Client: The target is a TetR family transcriptional regulator from Actinomycetota: MRTHGWAGATPANDDEAVARILAAARTAIDRSGSEFSIAEVARELGVTRQTVYRYFPSAESLLTATAVAQTGHFLDVLAEHLSDIRDPATAVVEGIAYTLERLPHEKYLNLLLTPGRAGAFSAGVTSDTALTFGRSILQRFAVDWTAAGLSGADLDELVEHMLRIVQSFVVDPGRPPRGGAELRRYLTTWVAPAMDRRSDVDH

The starting design is a 73-residue minibinder: NAVVRAILIYLRRKKNDPSSLLSALFYALVAAALGAEDEDDEETRRELDEIEEILREIFGDEYADEFRRIRGR

Where does it sit?

Consultant: Binder helix 1 lies against target D15, V18, F56 and A65. Helix 2 covers the largely nonpolar surface around V68, L75 and F133, and helix 4 reaches D128 and T132. Every structure and outcome here is computed, and none is measured.

Client: I'll name mutations on the binder and contacts on the target. One variant combines R5K, L22N, V30M and L34W. R5 hydrogen-bonds to the Y55 backbone, L22 packs against L75 and I137, V30 meets V68, and L34 has no stable partner. Is this expected to enhance or reduce affinity?

Consultant: Expected to reduce it, so the start remains the incumbent, our best so far. M30 and W34 add contacts, but K5 loses the hydrogen bond and N22 rests on R140 instead. The lost nonpolar packing may outweigh the additions.

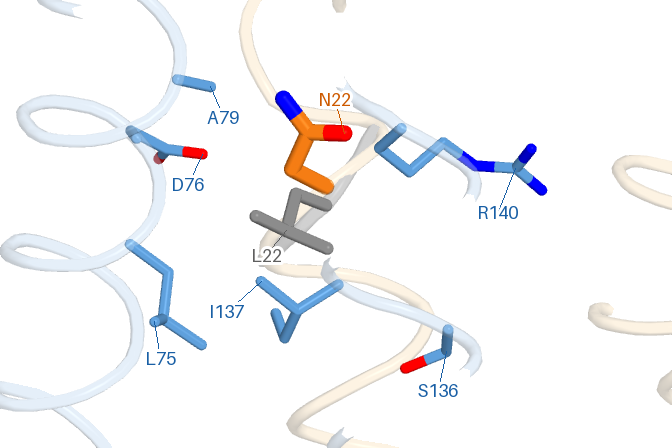
L22N is shown near target L75, I137 and R140, with the old side chain gray, the new one orange and target residues blue. In every panel, a dashed line is a polar contact in that particular model; the text counts only contacts that most of the models share.

Client: F26 lies against V68, T71, L75 and F133, while E66 hydrogen-bonds to T132. Do F26Q and E66K bring stronger binding than the incumbent's?

Consultant: No, predicted binding weakens sharply, and the binder cannot be placed reliably. Glutamine probably fills that greasy patch poorly, though the charge reversal may contribute.

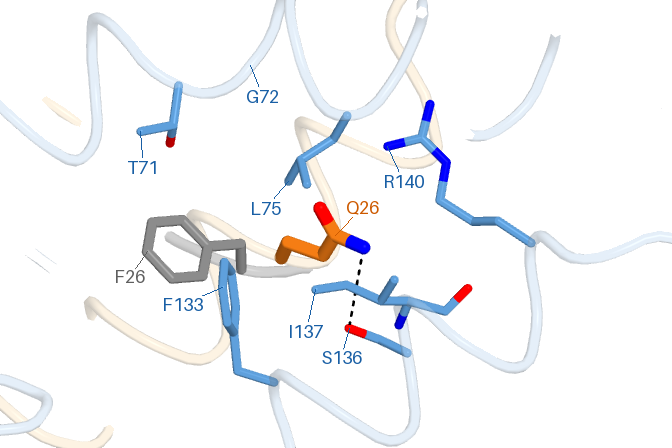
F26Q is shown with target T71, L75 and F133.

Client: Take I7E, I9R, R12A and L21V. I7 contacts V68, I9 contacts D15 and V18, R12 forms a salt bridge with D15, and L21 grazes D76. Is binding gained or reduced?

Consultant: Greatly reduced in the prediction, with no trustworthy placement. Charging two packing residues while removing a salt bridge plausibly unseats helix 1.

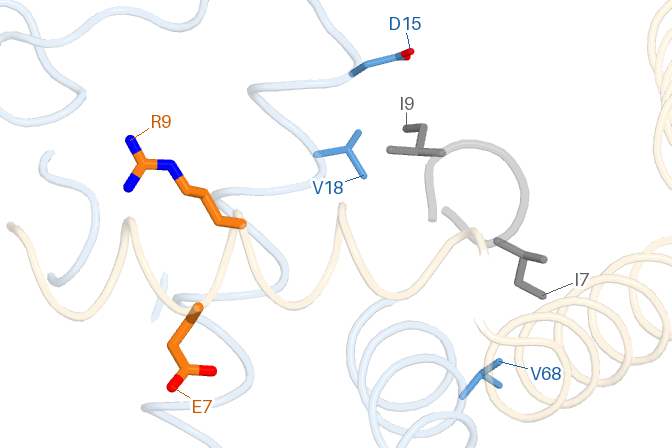
I7E and I9R are overlaid on the earlier pose, near target D15, V18 and V68.

Client: Characterise the effect of S19K with L29M. Loop residue S19 brushes D76, and L29 rests on T132 and F133.

Consultant: Favourable: predicted binding improves, making this the incumbent. K19 forms a salt bridge with E80, while M29 keeps only T132. The charge pair may explain the gain, but neither mutation appears alone.

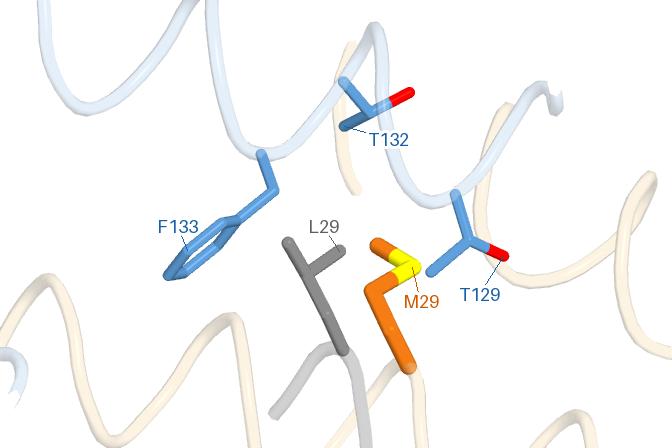
L29M is shown with target T129, T132 and F133.

Client: What is expected of I9E, R13N, K19H and R69H? I9 sits on D15 and V18, R13 skims D15 and A19, and K19 and R69 pair with E80 and D128.

Consultant: Much lower predicted affinity, without a dependable pose. Removing three positive charges near acidic residues and adding a negative one by D15 probably spoils the charge match.

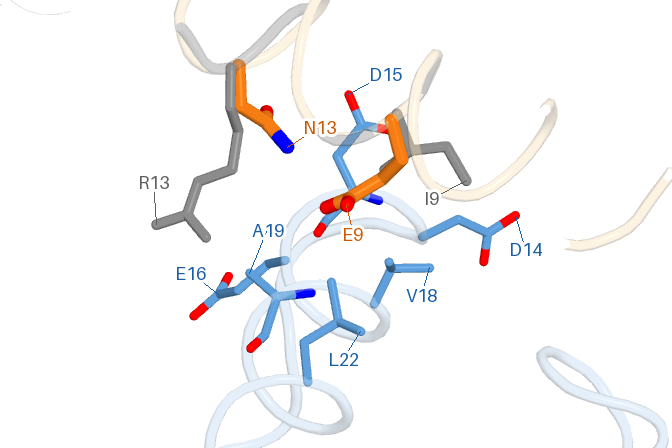
I9E and R13N are overlaid on the earlier pose, near target D15, V18 and A19.

Client: Do K19S, F26Y, Y27H and E66L strengthen binding? K19 pairs with E80, F26's contacts include L75, F121 and F133, Y27 covers V68, A69 and G72, and E66 hydrogen-bonds to T132.

Consultant: No, modelled binding is far weaker. S19 loses the salt bridge, Y26 loses F121, H27 keeps only V68, and L66 has no lasting contact. Binder S23 also loses a hydrogen bond to D76, so the damage may be cumulative.

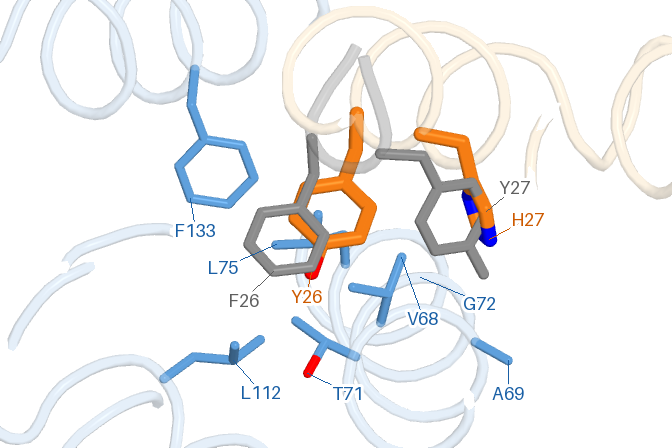
F26Y and Y27H are shown with target V68, A69, L75 and F133.

Client: Binder L21 lightly touches D76 and R140, and binder L22 nestles among L75, A79, F133, S136 and I137. Is binding gained or reduced with L21I and L22N?

Consultant: Reduced, as predicted here. I21 stays peripheral, and N22 contacts only I137 and R140. Both variants carrying L22N lose ground, suggesting that this pocket prefers a hydrophobic residue.

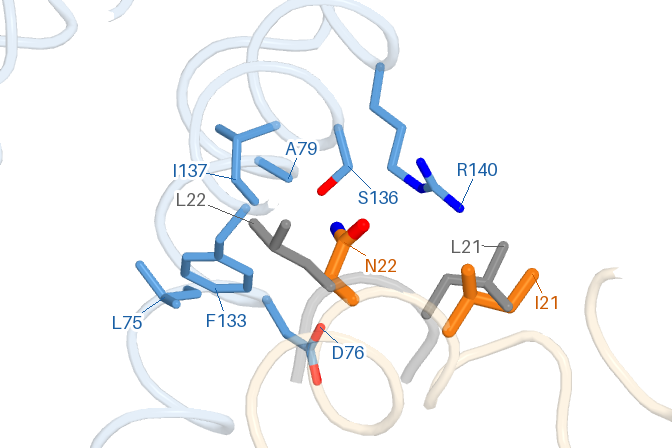
L22N and L21I are shown with target L75, I137 and R140.

Client: Characterise V3A with Y27A. V3 packs against S61, T64 and A65, and Y27 both packs and hydrogen-bonds to the A69 backbone.

Consultant: Strongly unfavourable: predicted binding suffers. Both alanines barely reach the target, so two helices probably lose their grip together.

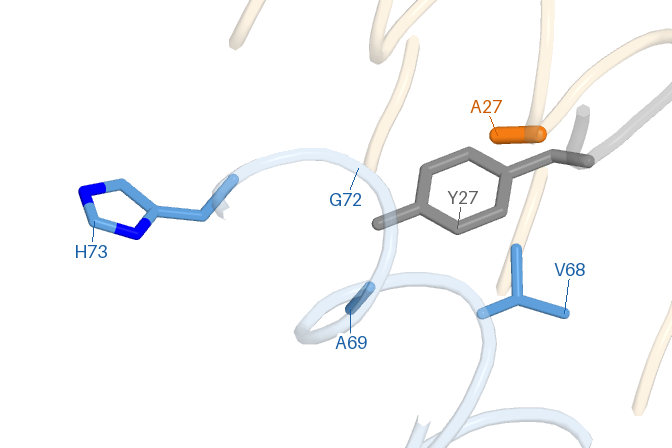
Y27A is shown with target V68, A69 and G72.

Client: Are I9V and R13K expected to enhance or reduce affinity? I9 lies on D15 and V18, and R13 grazes D15 and A19.

Consultant: Expected to do neither, so the incumbent stays. V9 keeps both partners and K13 brushes A19. These conservative swaps seem tolerated, although binder R69 and I70 stop packing on D128.

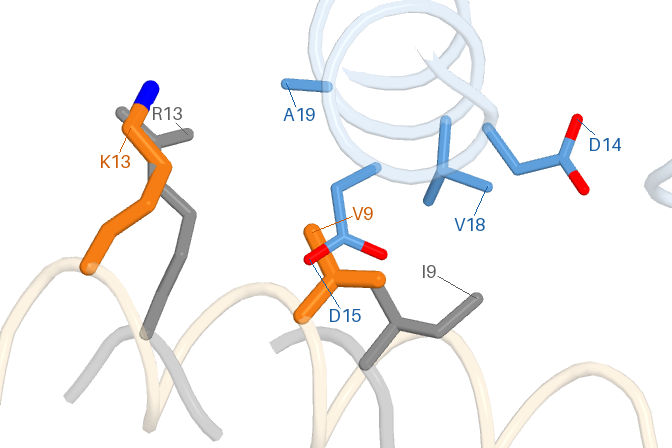
I9V and R13K are shown with target D15, V18 and A19.

Client: Does I9V with V30A beat the incumbent? I9 has those same partners, and V30 meets V68 and F121.

Consultant: Yes, stronger binding is predicted, and both mutations carry forward. Each residue keeps its partners, so the contacts don't explain the gain. The previous neutral result points tentatively to V30A.

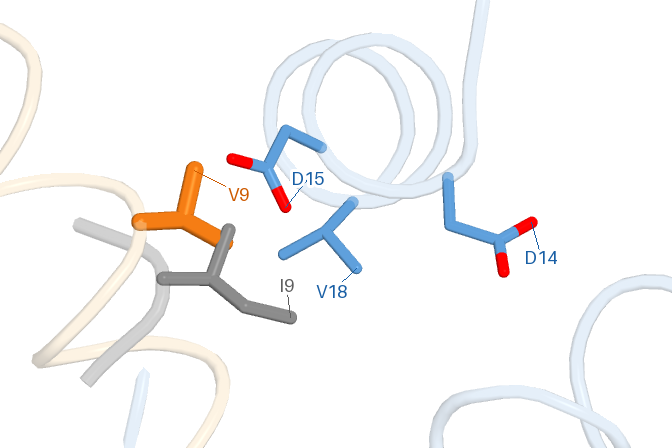
I9V is shown with target D14, D15 and V18.

Client: Is binding gained or reduced with Y10F, F26Y, L34R and E66H? Y10 contacts target L22 and A69, F26 fills the nonpolar patch, L34 meets F121, and E66 bonds with T132 and R135.

Consultant: Heavily reduced in the model, with no credible pose. A hydroxyl at 26 and a charge beside F121 could both disturb nonpolar packing, but neither can be singled out.

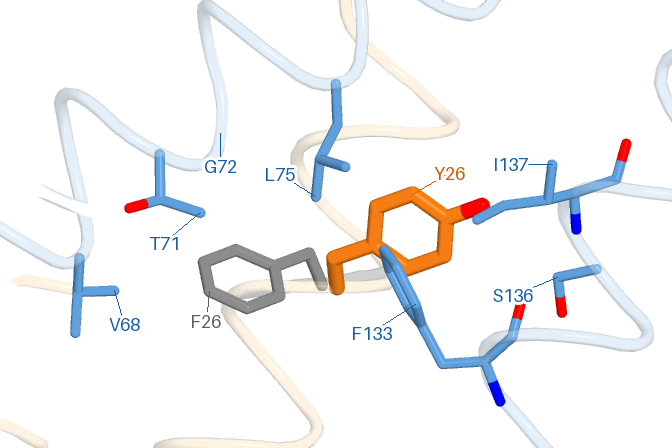
F26Y is overlaid on the earlier pose, near target V68, L75 and F133.

Client: Characterise Y27D with E66R. Y27 spans V68, A69 and G72, while E66 hydrogen-bonds to T132 and pairs with R135.

Consultant: Unfavourable: computed binding suffers. D27 scarcely reaches V68, and R66 keeps T132 but brings positive charge near R135. Lost ring packing and repulsion may both count.

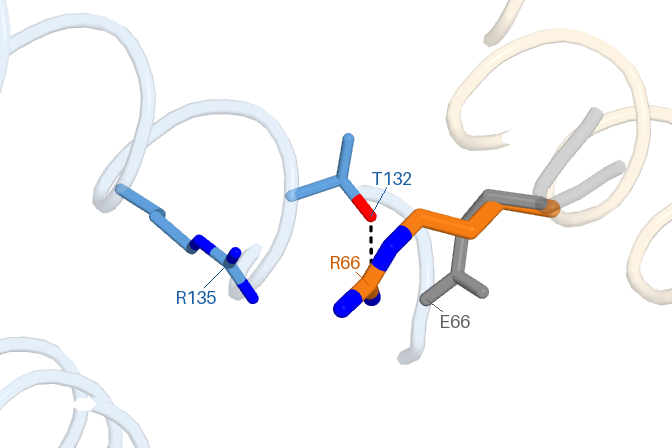
E66R is shown with target T132 and R135.

Client: A2 sits against F56 and P57, and R13 skims D15, E16 and A19. Should A2L and R13F enhance or reduce affinity?

Consultant: They are expected to reduce it greatly. L2 trades F56 for Y55, F13 finds no stable partner, and binder V3 loses T64. Extra bulk may displace the start of helix 1.

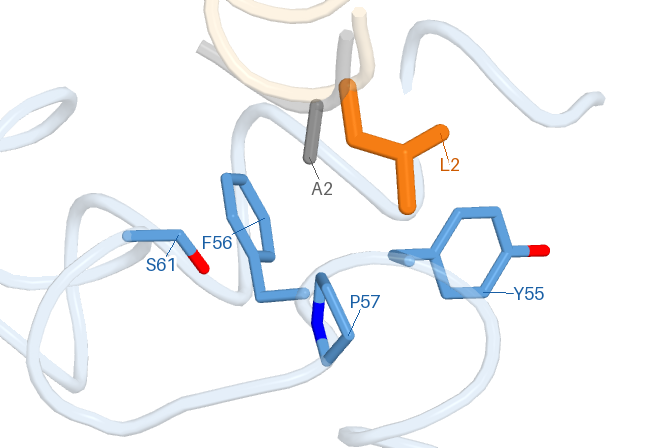
A2L is shown with target Y55, F56 and P57.

Client: Do I7L, Y10L, S20H and D38Y give stronger binding? I7 contacts V68, Y10 contacts target L22 and A69, S20 brushes D76, and D38 has no regular partner.

Consultant: Yes, predicted binding strengthens, and this becomes the incumbent. The leucines keep those partners, H20 hydrogen-bonds to D76, and Y38 makes no steady contact. Binder R13 and L25 now pack on A19 and F133. A closer fit and the new bond may share the credit.

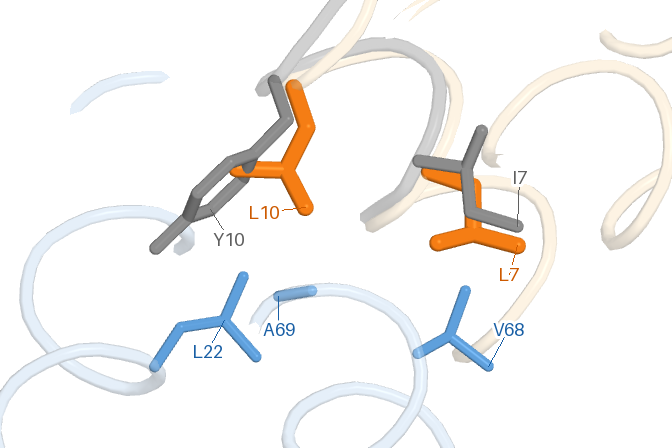
Y10L and I7L are shown with target L22, V68 and A69.

Client: Here E66 lies near the similarly charged D128, and I70 rests on T129. Is binding gained or reduced with E66Q and I70V?

Consultant: Neither; the prediction is essentially unchanged, and the incumbent stays. Q66 sheds the charge and meets T132, while V70 only grazes T129 and T132. Relieved repulsion may offset lost packing.

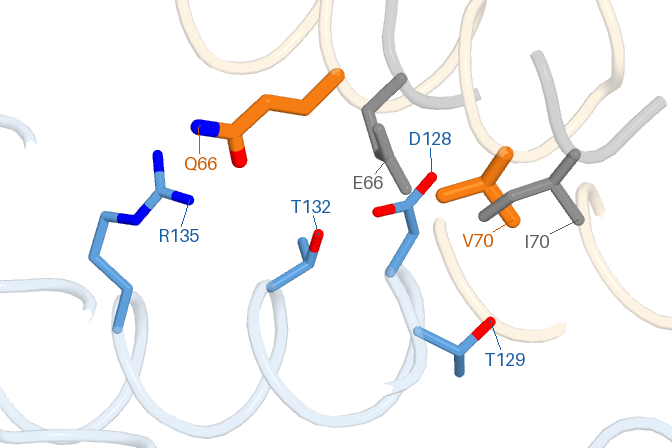
E66Q and I70V are shown with target D128, T129 and T132.

Client: Characterise A2I with K19Y. A2 touches F56 and P57, and K19 now just brushes D76.

Consultant: Very unfavourable: predicted binding suffers. I2 adds Y55, but Y19 makes no lasting contact and binder H20 loses its hydrogen bond to D76. Binder V3 again loses T64, suggesting crowding at position 2.

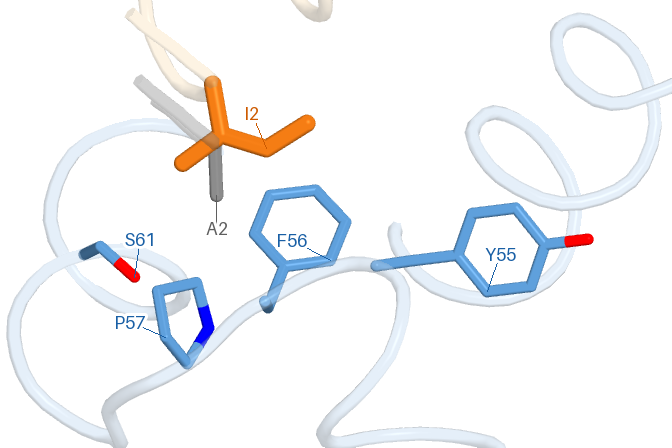
A2I is shown with target Y55, F56 and P57.

Client: Which design comes out best?

Consultant: The one carrying I7L, I9V, Y10L, S19K, S20H, L29M, V30A and D38Y. Its modelled interface is confident, and it is predicted to bind far better than the start.

Its sequence is: NAVVRALLVLLRRKKNDPKHLLSALFYAMAAAALGAEYEDDEETRRELDEIEEILREIFGDEYADEFRRIRGR

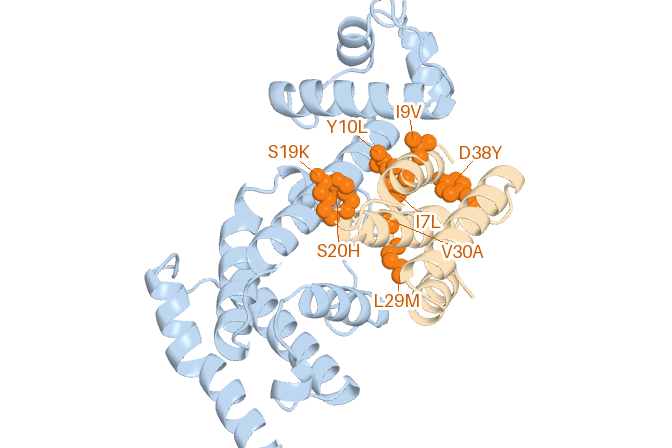
The final complex shows the target in pale blue, the binder in pale orange and the changed side chains as orange spheres.

Client: What does this target want from a binder?

Consultant: The predictions favour a hydrophobic centre on binder helix 2: leucine at 22 against L75 and I137, phenylalanine at 26 between V68 and F133, tyrosine at 27 over A69 and G72, and a small residue at 30. On helix 1, they favour alanine at 2 beside F56 and aliphatic residues at 3, 7, 9 and 10. Around that centre, binder R5 and R12 pair with target D14 and D15, while binder H20 and S23 hydrogen-bond to D76.

They disfavour bulk at 2, charges at 7 or 9, polar groups at 22 or 26, and smaller side chains at 27. Since every variant combines mutations, each preference remains an inference.